# A minibinder against the AIM24 biogenesis protein of Nannocystis

The binder covers a surface of loops and strands on the Nannocystis AIM24 biogenesis protein, where arginines lie among exposed hydrophobic side chains. All structures and outcomes here are computed, and none is measured.

Target sequence: MSIAREYTRSLRKHLRCRAVWPPLLDVRPGDYGVFRGGVFVRVGHLTTDFGVPVVSEPGGRRAEKFQYHSEDALGFGGAADLAVGDAAAELRIGLSRRASFFVSVAELDVERLQSPRRIALGLREREDWPFLRYFVVGELFKGRDLLFYGSEEGEAGVTLRGEPSELLRFQQLGKLGGSIQISSTGDCRLQYRGSPEVTAAIGLNLFRIKRVGVDPLRYRAAVESTPAATLIAAREEEDDDALEHLGDDGDDDDRLDDDTRLA

Starting design, 89 residues: SLIEKIEEFEKVEDSVAIDPDDDDVLKLIKVTKSFLKLIIELDPDDKKKEFLEELDKIEDEIQENANENKIDKALDIIDSLGDYLFKNN

Here is the predicted structure of the unmutated complex.
């Protein structure tokens, strides 16, 4: 099992989103792509490649912090040690198992695509949109002070050293103070640190565009009614039946969809 | 009734897994071929028969040696079939 797959599973479980992989990938609402090995791979952007206008809006604070250590069943605190010296303290995070990782981000906000239904309706009329394998980024979960450290083989560690008050703030809020110095030991092959002045996307939610039938309005009603009643009702509606939001429960190799909307 | 059958194609597309493996795609191809054979009986043309031949070919290729490119190609053939059915009905 890869670090990428374990990371996206942790985000699905705890934040109900999928991972932005690799960490620090520049991704925006209205990007589209495919799945490869359980990970979203960006192919392009709707405006650039299809001339579809994309507008995003703030979606609120998702969490004040997200911290996760793959080896710690109780979250962050169980596998990390805080040692206090004279004017400095030290926080140690072990990466001792294969495909182990640690992630921390502060002030996690949502950025949401406006009008995904209108976008979907516009794309449904195209003959060059791969309906079965393309997905569109509808939401991003963005935060500050991103840290991601991972070890494919294990026997690695990460140490944060700094003023005790700054390390405590990091534990409580995920914020990286200016005195904090970070080092790694052993086989810590994956190391990503976000810029302190720039937010980084760590998670995303996707949607899939459904193909429109012979008449888009008739098509919407056919999903839930008898054929005759469905045809009449479909003529009158233009809502989000052109969308399919990806489910958030379980491993994505089970092909589970719940009808829950995640936007 | 042809319109009703084209609307049923949407259910075939709705069954596609998010990250399908070779077994998922082989099942999808079989369902799509069964659907397409019925459409051909209702409204035969050479293009629909060509899609059936493409589906047979990619099914054999995936059964022999699957990879991501072949899986993508199978999904693209099915997408193109959907586009064709939509455009002509």
């Amino acid at each position: 099992m890869s670090i990428a797959r374990e990371y996206t599973r942790s985000l699905r479980k705890h934040l109900r989103c999928r991972a932005v992989w690799p960490p620090l990938l520049d991704v925006r609402p209205g990007d589209y792509g495919v799945f490869r090995g359980g990970v979203f791979v960006r192919v392009g952007h709707l405006t650039t490649d299809f001339g579809v206008p994309v507008v995003s809006e703030p979606g609120g604070r998702r969490a004040e912090k997200f911290q996760y250590h793959s080896e710690d069943a109780l979250g962050f605190g169980g596998a990390a040690d805080l040692a206090v010296g004279d004017a400095a303290a030290e926080l140690r995070i072990g990466l001792s198992r294969r495909a182990s990782f640690f992630v921390s981000v502060a002030e996690l906000d949502v950025e949401r695509l406006q009008s995904p239904r209108r976008i979907a309706l516009g794309l449904r009329e195209r003959e060059d949109w791969p309906f079965l394998r393309y997905f569109v980024v509808g939401e991003l979960f963005k935060g500050r002070d991103l840290l991601f450290y991972g070890s494919e083989e294990g026997e690695a560690g990460v140490t944060l050293r700094g003023e005790p008050s700054e390390l405590l703030r990091f534990q409580q809020l995920g914020k990286l103070g200016g005195s904090i110095q970070i080092s790694s030991t052993g086989d810590c092959r994956l190391q990503y640190r976000g810029s302190p002045e720039v937010t980084a996307a760590i998670g995303l939610n996707l949607f899939r565009i459904k193909r429109v039938g012979v008449d888009p309005l008739r098509y919407r009603a056919a999903v839930e009614s008898t054929p005759a009643a469905t045809l009449i009702a479909a003529r009158e509606e233009e809502d989000d039946d052109a969308l399919e939001h990806l489910g958030d429960d379980g491993d994505d190799d089970d092909r589970l969809d719940d009808d829950t909307r995640l936007a | 009734s042809l319109i009703e059958k084209i609307e049923e194609f949407e259910k075939v597309e709705d069954s596609v897994a998010i990250d399908p493996d070779d077994d998922d795609v082989l099942k999808l191809i079989k369902v799509t071929k069964s659907f397409l054979k019925l459409i051909i009986e209702l409204d035969p043309d050479d293009k629909k028969k060509e899609f059936l031949e493409e589906l047979d070919k990619i099914e054999d290729e995936i059964q022999e040696n699957a990879n991501e490119n072949k899986i993508d190609k199978a999904l693209d053939i099915i997408d193109s079939l959907g586009d064709y059915l939509f455009k002509n009905n």

At the start, binder helix 4 lies along target P130 to R133 and reaches the target loop at R211, which helix 1 also touches. The binder loop after helix 1 meets target F35, F135 and R208. Each step makes replacements in the incumbent, the best design so far.

## Helix 4 and the target loops

Step 1 is E7Y+E10D+D79Y. In helix 1, E7 has no lasting contact and E10 grazes target R211. D79, in helix 4, rests on target P130 to L132, hydrogen-bonds to the backbone of F131 and L132, and salt-bridges R211. With these replacements, the binder is predicted to grip far worse. No reliable binding arrangement emerges, plausibly because tyrosine cannot reproduce the compact polar network of D79.

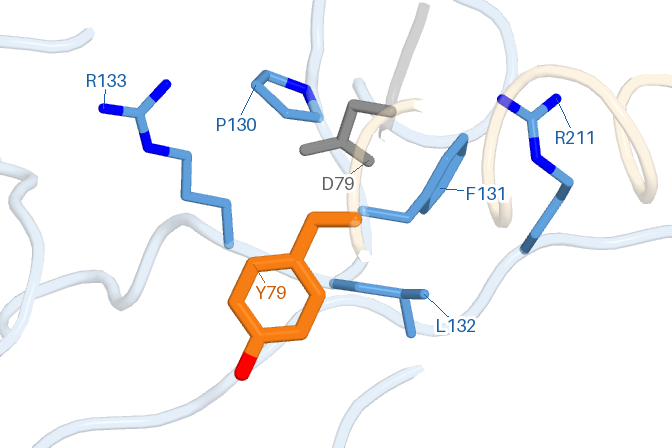
D79Y beside target P130 to R133 and R211, with the old side chain gray, the new one orange and target residues blue. The close-ups each come from a single predicted structure, whose polar contacts are dashed; only those that persist from model to model count as bonds in the text.

Step 2, D79F+D83Y+N89M, changes the same aspartate, along with D83, also paired with target R211, and the unengaged terminal N89. Versus the incumbent, predicted binding is far worse. The binder cannot be placed with confidence, and stripping acidic partners from target R211 is a likely cause.

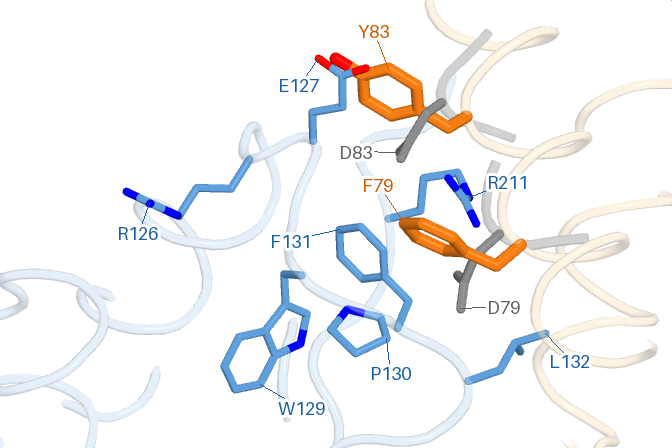
D79F and D83Y near target R126, E127, F131, L132 and R211.

Step 3 is D24G+I78V+F86L. D24 in helix 2 has no steady partner, I78 touches target L132, and F86 covers target R211 to G213. The modelled affinity trails the incumbent's by a wide margin. V78 still meets L132, but L86 reaches only target V212, and the binder shifts, losing loop contacts with target F35 and G38. Smaller side chains may seat helix 4 poorly, or glycine may weaken helix 2.

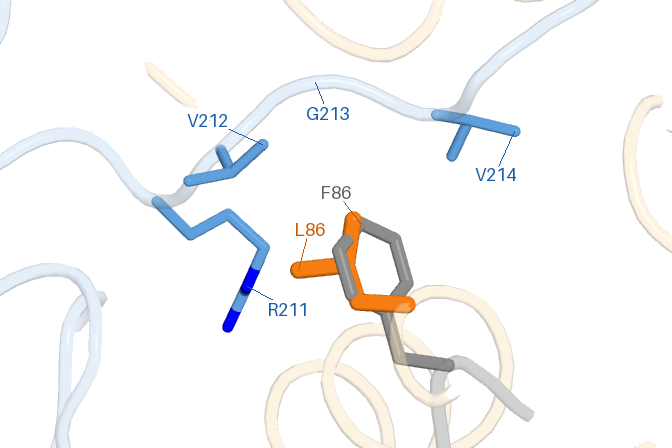
F86L beside target R211 to V214.

Step 4, E68D+L75T+D76E, alters the E68 salt bridge to target R36, and the packing of L75 and salt bridge of D76 at target R133. With this set, the computed grip is far worse. There is no trustworthy complex to inspect. Charge is conserved, so altered reach or threonine's low helix propensity may be responsible.

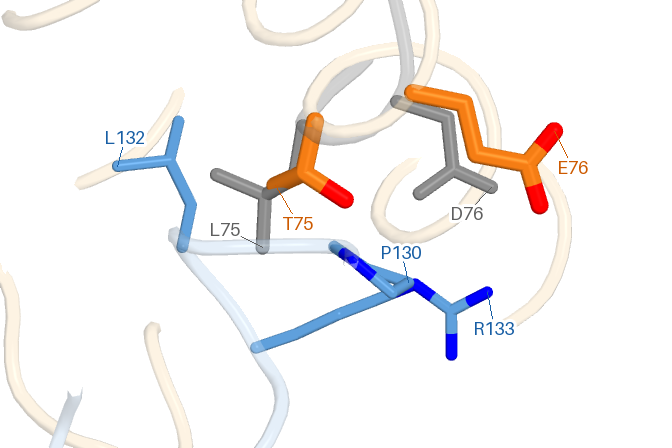
L75T and D76E, overlaid on the incumbent's pose, near target P130, L132 and R133.

Step 5 is E68W+I78V+D79L, at residues that meet target R36, L132 and the F131/L132/R211 site, respectively. Versus the incumbent, it is predicted to bind far worse. Again no dependable placement results. Leucine resembles aspartate in shape, hinting that position 79 needs the carboxylate itself, though no step changes it alone.

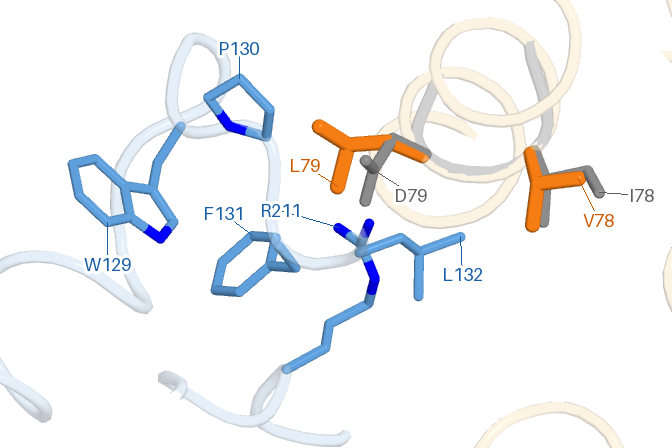
D79L and I78V, overlaid on the incumbent's pose, near target W129 to L132 and R211.

## The loop after helix 1 and the flanking helices

Step 6, still on the starting design, is E10Q+I18E+D83E. E10 brushes target R211, I18 sits against target F35, F135 and L246, and D83 pairs with R211. The predicted affinity exceeds the incumbent's, and the set is carried forward. In a shifted pose, Q10 meets target V212 and E83 keeps the salt bridge. E18 stays against the phenylalanines and pairs with target R18, suggesting that glutamate suits a hydrophobic patch with a charged rim.

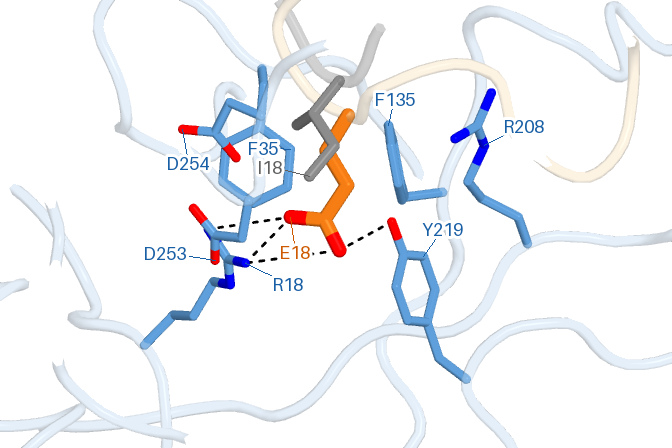
I18E among target R18, F35, F135 and R208.

Step 7 is Q10F+E13W+A17Q. Q10 touches target V212, E13 meets target L132 and salt-bridges R211, and A17 has a backbone hydrogen bond with target R208. With these replacements, the expected grip is far worse. F10 moves to target V214, W13 lies against L132 and R211, and Q17 only skims target R208 and D258. The binder shifts, perhaps because of the added bulk and lost salt bridge.

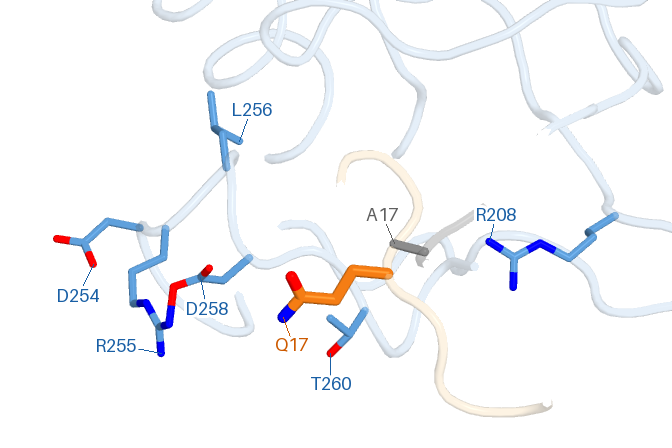
A17Q near target R208, R255 and D258.

Step 8, E68Y+E83W+N89Q, replaces glutamates paired with target R36 and R211, respectively, and the free terminal residue. Versus the incumbent, modelled binding is better, and this design takes over. The pose shifts. Y68 lies against target R36 and hydrogen-bonds to the G37 backbone, W83 spreads over target E125 to E127, F131, R211 and V212, and Q89 stays free. Broad aromatic contact probably repays the lost salt bridges.

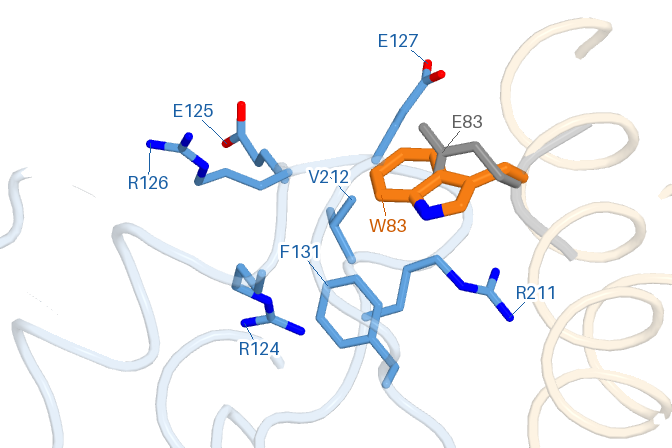
E83W near target R124 to E127, F131, R211 and V212, with the old binder overlaid on the new pose.

Step 9 is V16L+D43K+N88Q. V16 touches target L132 and has a backbone hydrogen bond with R208, while the others lack steady partners. The computed affinity exceeds the incumbent's, and all three replacements are kept. L16 retains valine's contacts, K43 meets target V223, and Q88 hydrogen-bonds to target Y219. The binder shifts, bringing its L2 and I3 against target R220. Engaging this target helix may explain the gain, though no single replacement can be credited.

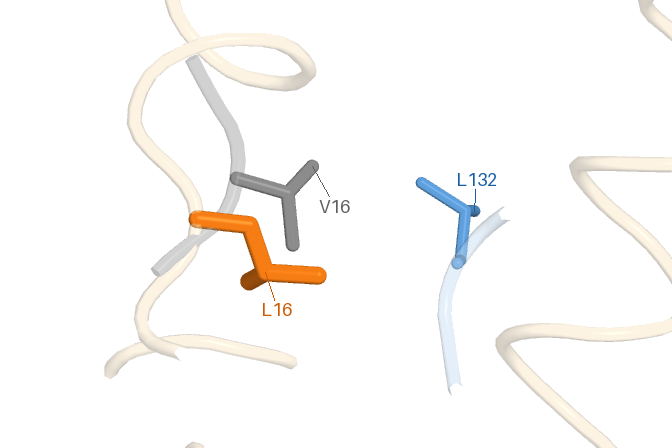
V16L beside target L132, with the old binder overlaid on the new pose.

## The binder's ends and the target helix at Y219

Step 10 is G82M+W83Y+L85V. G82 grazes target R211 and V214, W83 covers target R124 to E127, F131 and R211, and L85 touches target Y219. With this set, the predicted grip is about the same, so the incumbent stays. Y83 covers only target R126 and E127, but M82 meets R211, and V85 meets V214 and Y219. These gains may offset the smaller ring.

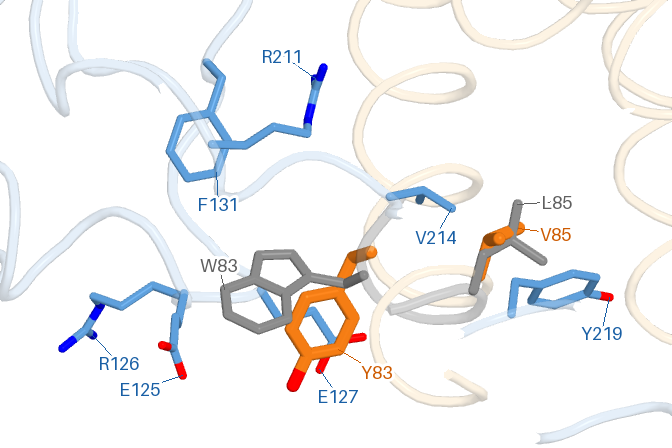
W83Y and L85V near target R126, E127, R211, V214 and Y219.

Step 11 is D19W+L85Y+F86I. D19 rests on target F35 and hydrogen-bonds to the G38 backbone, while L85 and F86 touch target Y219 and V212, respectively. Versus the incumbent, it is expected to bind far worse. W19 keeps only the F35 contact, Y85 moves to target V214, and I86 to G213 and V214. The binder shifts and its N-terminus leaves target P216 and R220, possibly because the new shapes fit the earlier pose poorly.

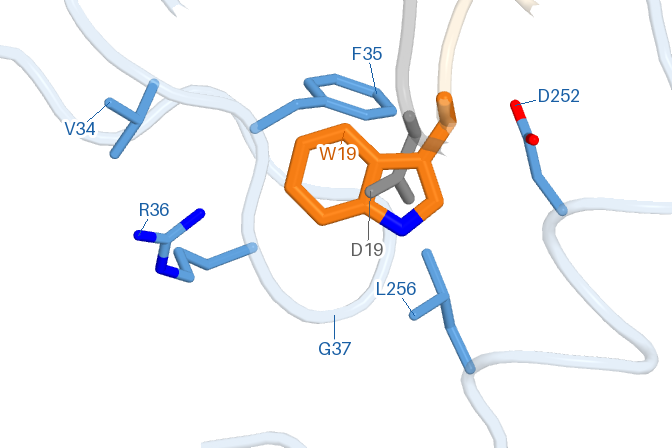
D19W near target V34 to G37, with the old binder overlaid on the new pose.

Step 12 is I3A+A66R+D76P. I3 lies against target P216 and R220, A66 is a free loop residue, and D76 pairs with target R133. The predicted affinity trails the incumbent's. A3 scarcely reaches P216, R66 and P76 find no partner, and binder Y68 leaves target R36 and G37. Beyond the lost packing and salt bridge, proline probably distorts helix 4.

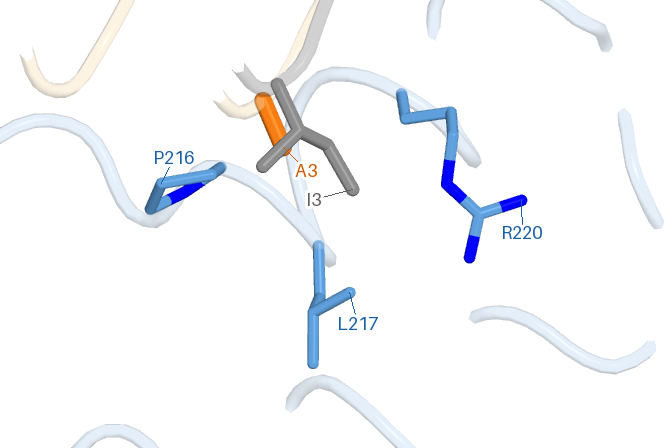
I3A beside target P216, L217 and R220.

## The binder loop across target L132 and F35

Step 13 is L16I+K43L+L75V. L16 and L75 touch target L132, L16 also has its backbone bond with target R208, and K43 meets target V223. With these replacements, the modelled grip is far worse. I16 and V75 still reach L132, but the R208 bond disappears and L43 loses contact. Branching near the backbone may disturb the loop and helix, although the contacts do not fully explain so large a drop.

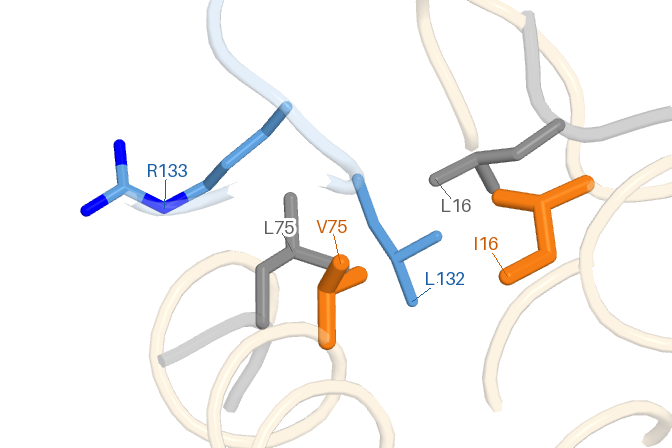
L16I and L75V beside target L132 and R133.

Step 14 is E13K+L16R+D21F. E13 and L16 both touch target L132 and bond with target R211 and R208, respectively; D21 is free. Versus the incumbent, computed binding is worse. K13 and R16 stay on L132, with R16 bonding to its backbone, and F21 finds no partner. The R211 salt bridge is gone and R16 sits near target R208, so charge repulsion likely contributes.

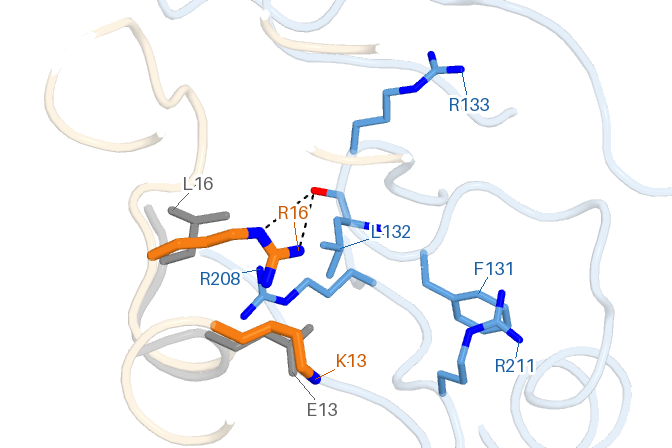
L16R and E13K near target L132, R208 and R211.

Step 15 is A17Y+D19Q+Q89D. A17 now only brushes target R208, and D19 meets target F35 and G38. Q89 by now lies against target R218 and Y219 and bonds to the D215 backbone. The expected affinity falls far below the incumbent's. Y17 engages target R208 and R255, and Q19 adds a bond to target G37, but D89 loses contact. Weaker seating of helix 4, which also loses the D72 salt bridge to target R133, may outweigh the loop's gains.

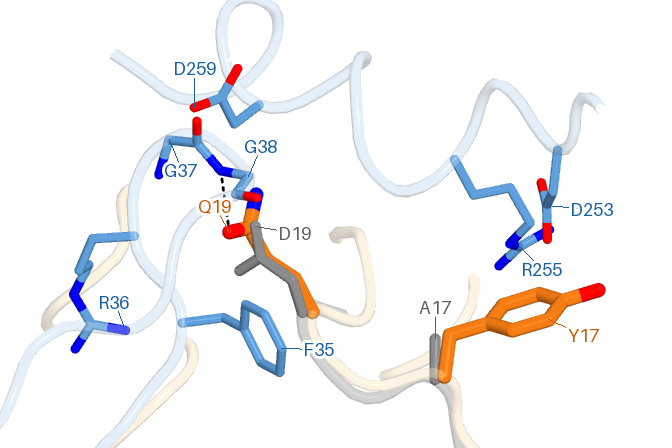
D19Q and A17Y near target F35 to G38 and R255.

Step 16 is E18M+D21E+I39P. E18 pairs with target R18 at the F35 patch, D21 is free, and I39 in helix 2 touches target Y219. With this set, the binder is predicted to grip worse. M18 keeps the packing without the salt bridge, E21 meets target R255, and P39 only grazes target A222. The shifted binder also leaves target V223. Both the lost charge pair and a proline in helix 2 are plausible causes.

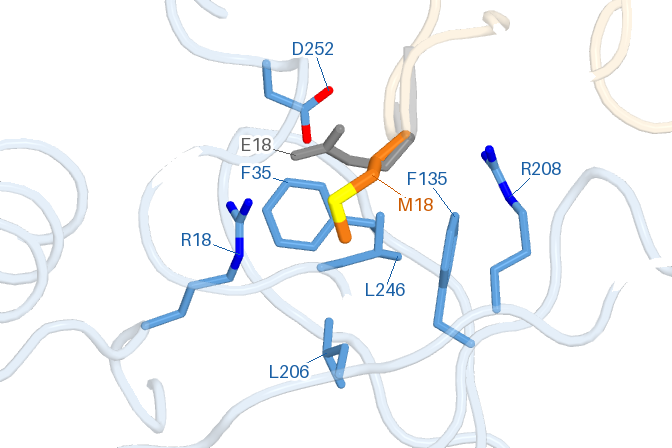
E18M among target R18, F35, F135 and L246.

## The whole interface

The best design comes from step 9 and is predicted to bind far better than the start, with a confidently modelled interface. It carries E10Q+V16L+I18E+D43K+E68Y+D83W+N88Q+N89Q.

Final sequence: SLIEKIEEFQKVEDSLAEDPDDDDVLKLIKVTKSFLKLIIELKPDDKKKEFLEELDKIEDEIQENANYNKIDKALDIIDSLGWYLFKQQ

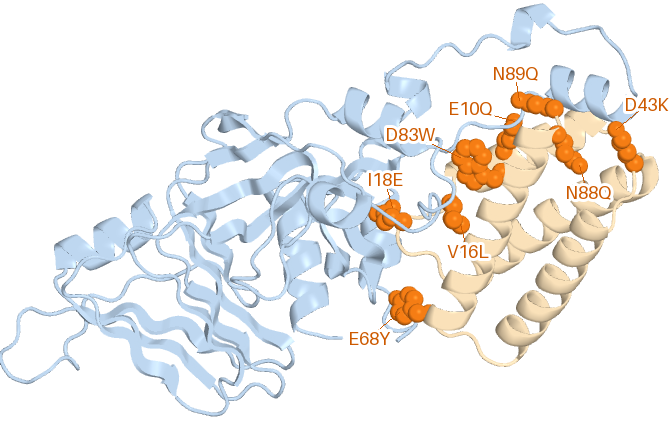
The final complex, with the target pale blue, the binder pale orange and side chains that differ from the start as orange spheres.

Because replacements always come in groups, preferences at single positions are inferences. The predictions favor binder acids facing target arginines: D79 at R211 and the F131/L132 backbone, E13 at R211, E18 at R18, and D72 and D76 at R133. They favor aliphatic side chains, binder L16, L75 and I78, around target L132, and retaining binder D19 beside target F35.

Aromatics appear to suit the edges, with binder Y68 on target R36, F86 on target V212, and W83 across the target loop at R126, where tyrosine serves about as well alongside M82 and V85. The predictions also favor covering the target helix from P216 to V223, through hydrophobic binder residues such as I3, I39 and L85, the long chain of K43, and the amides of Q88 and Q89.

They disfavor sets that put a hydrophobic residue at binder position 79, positive charge at 13 and 16, larger side chains at 17 or 19, smaller ones at 75, 78 or 86, or proline in a contacting helix.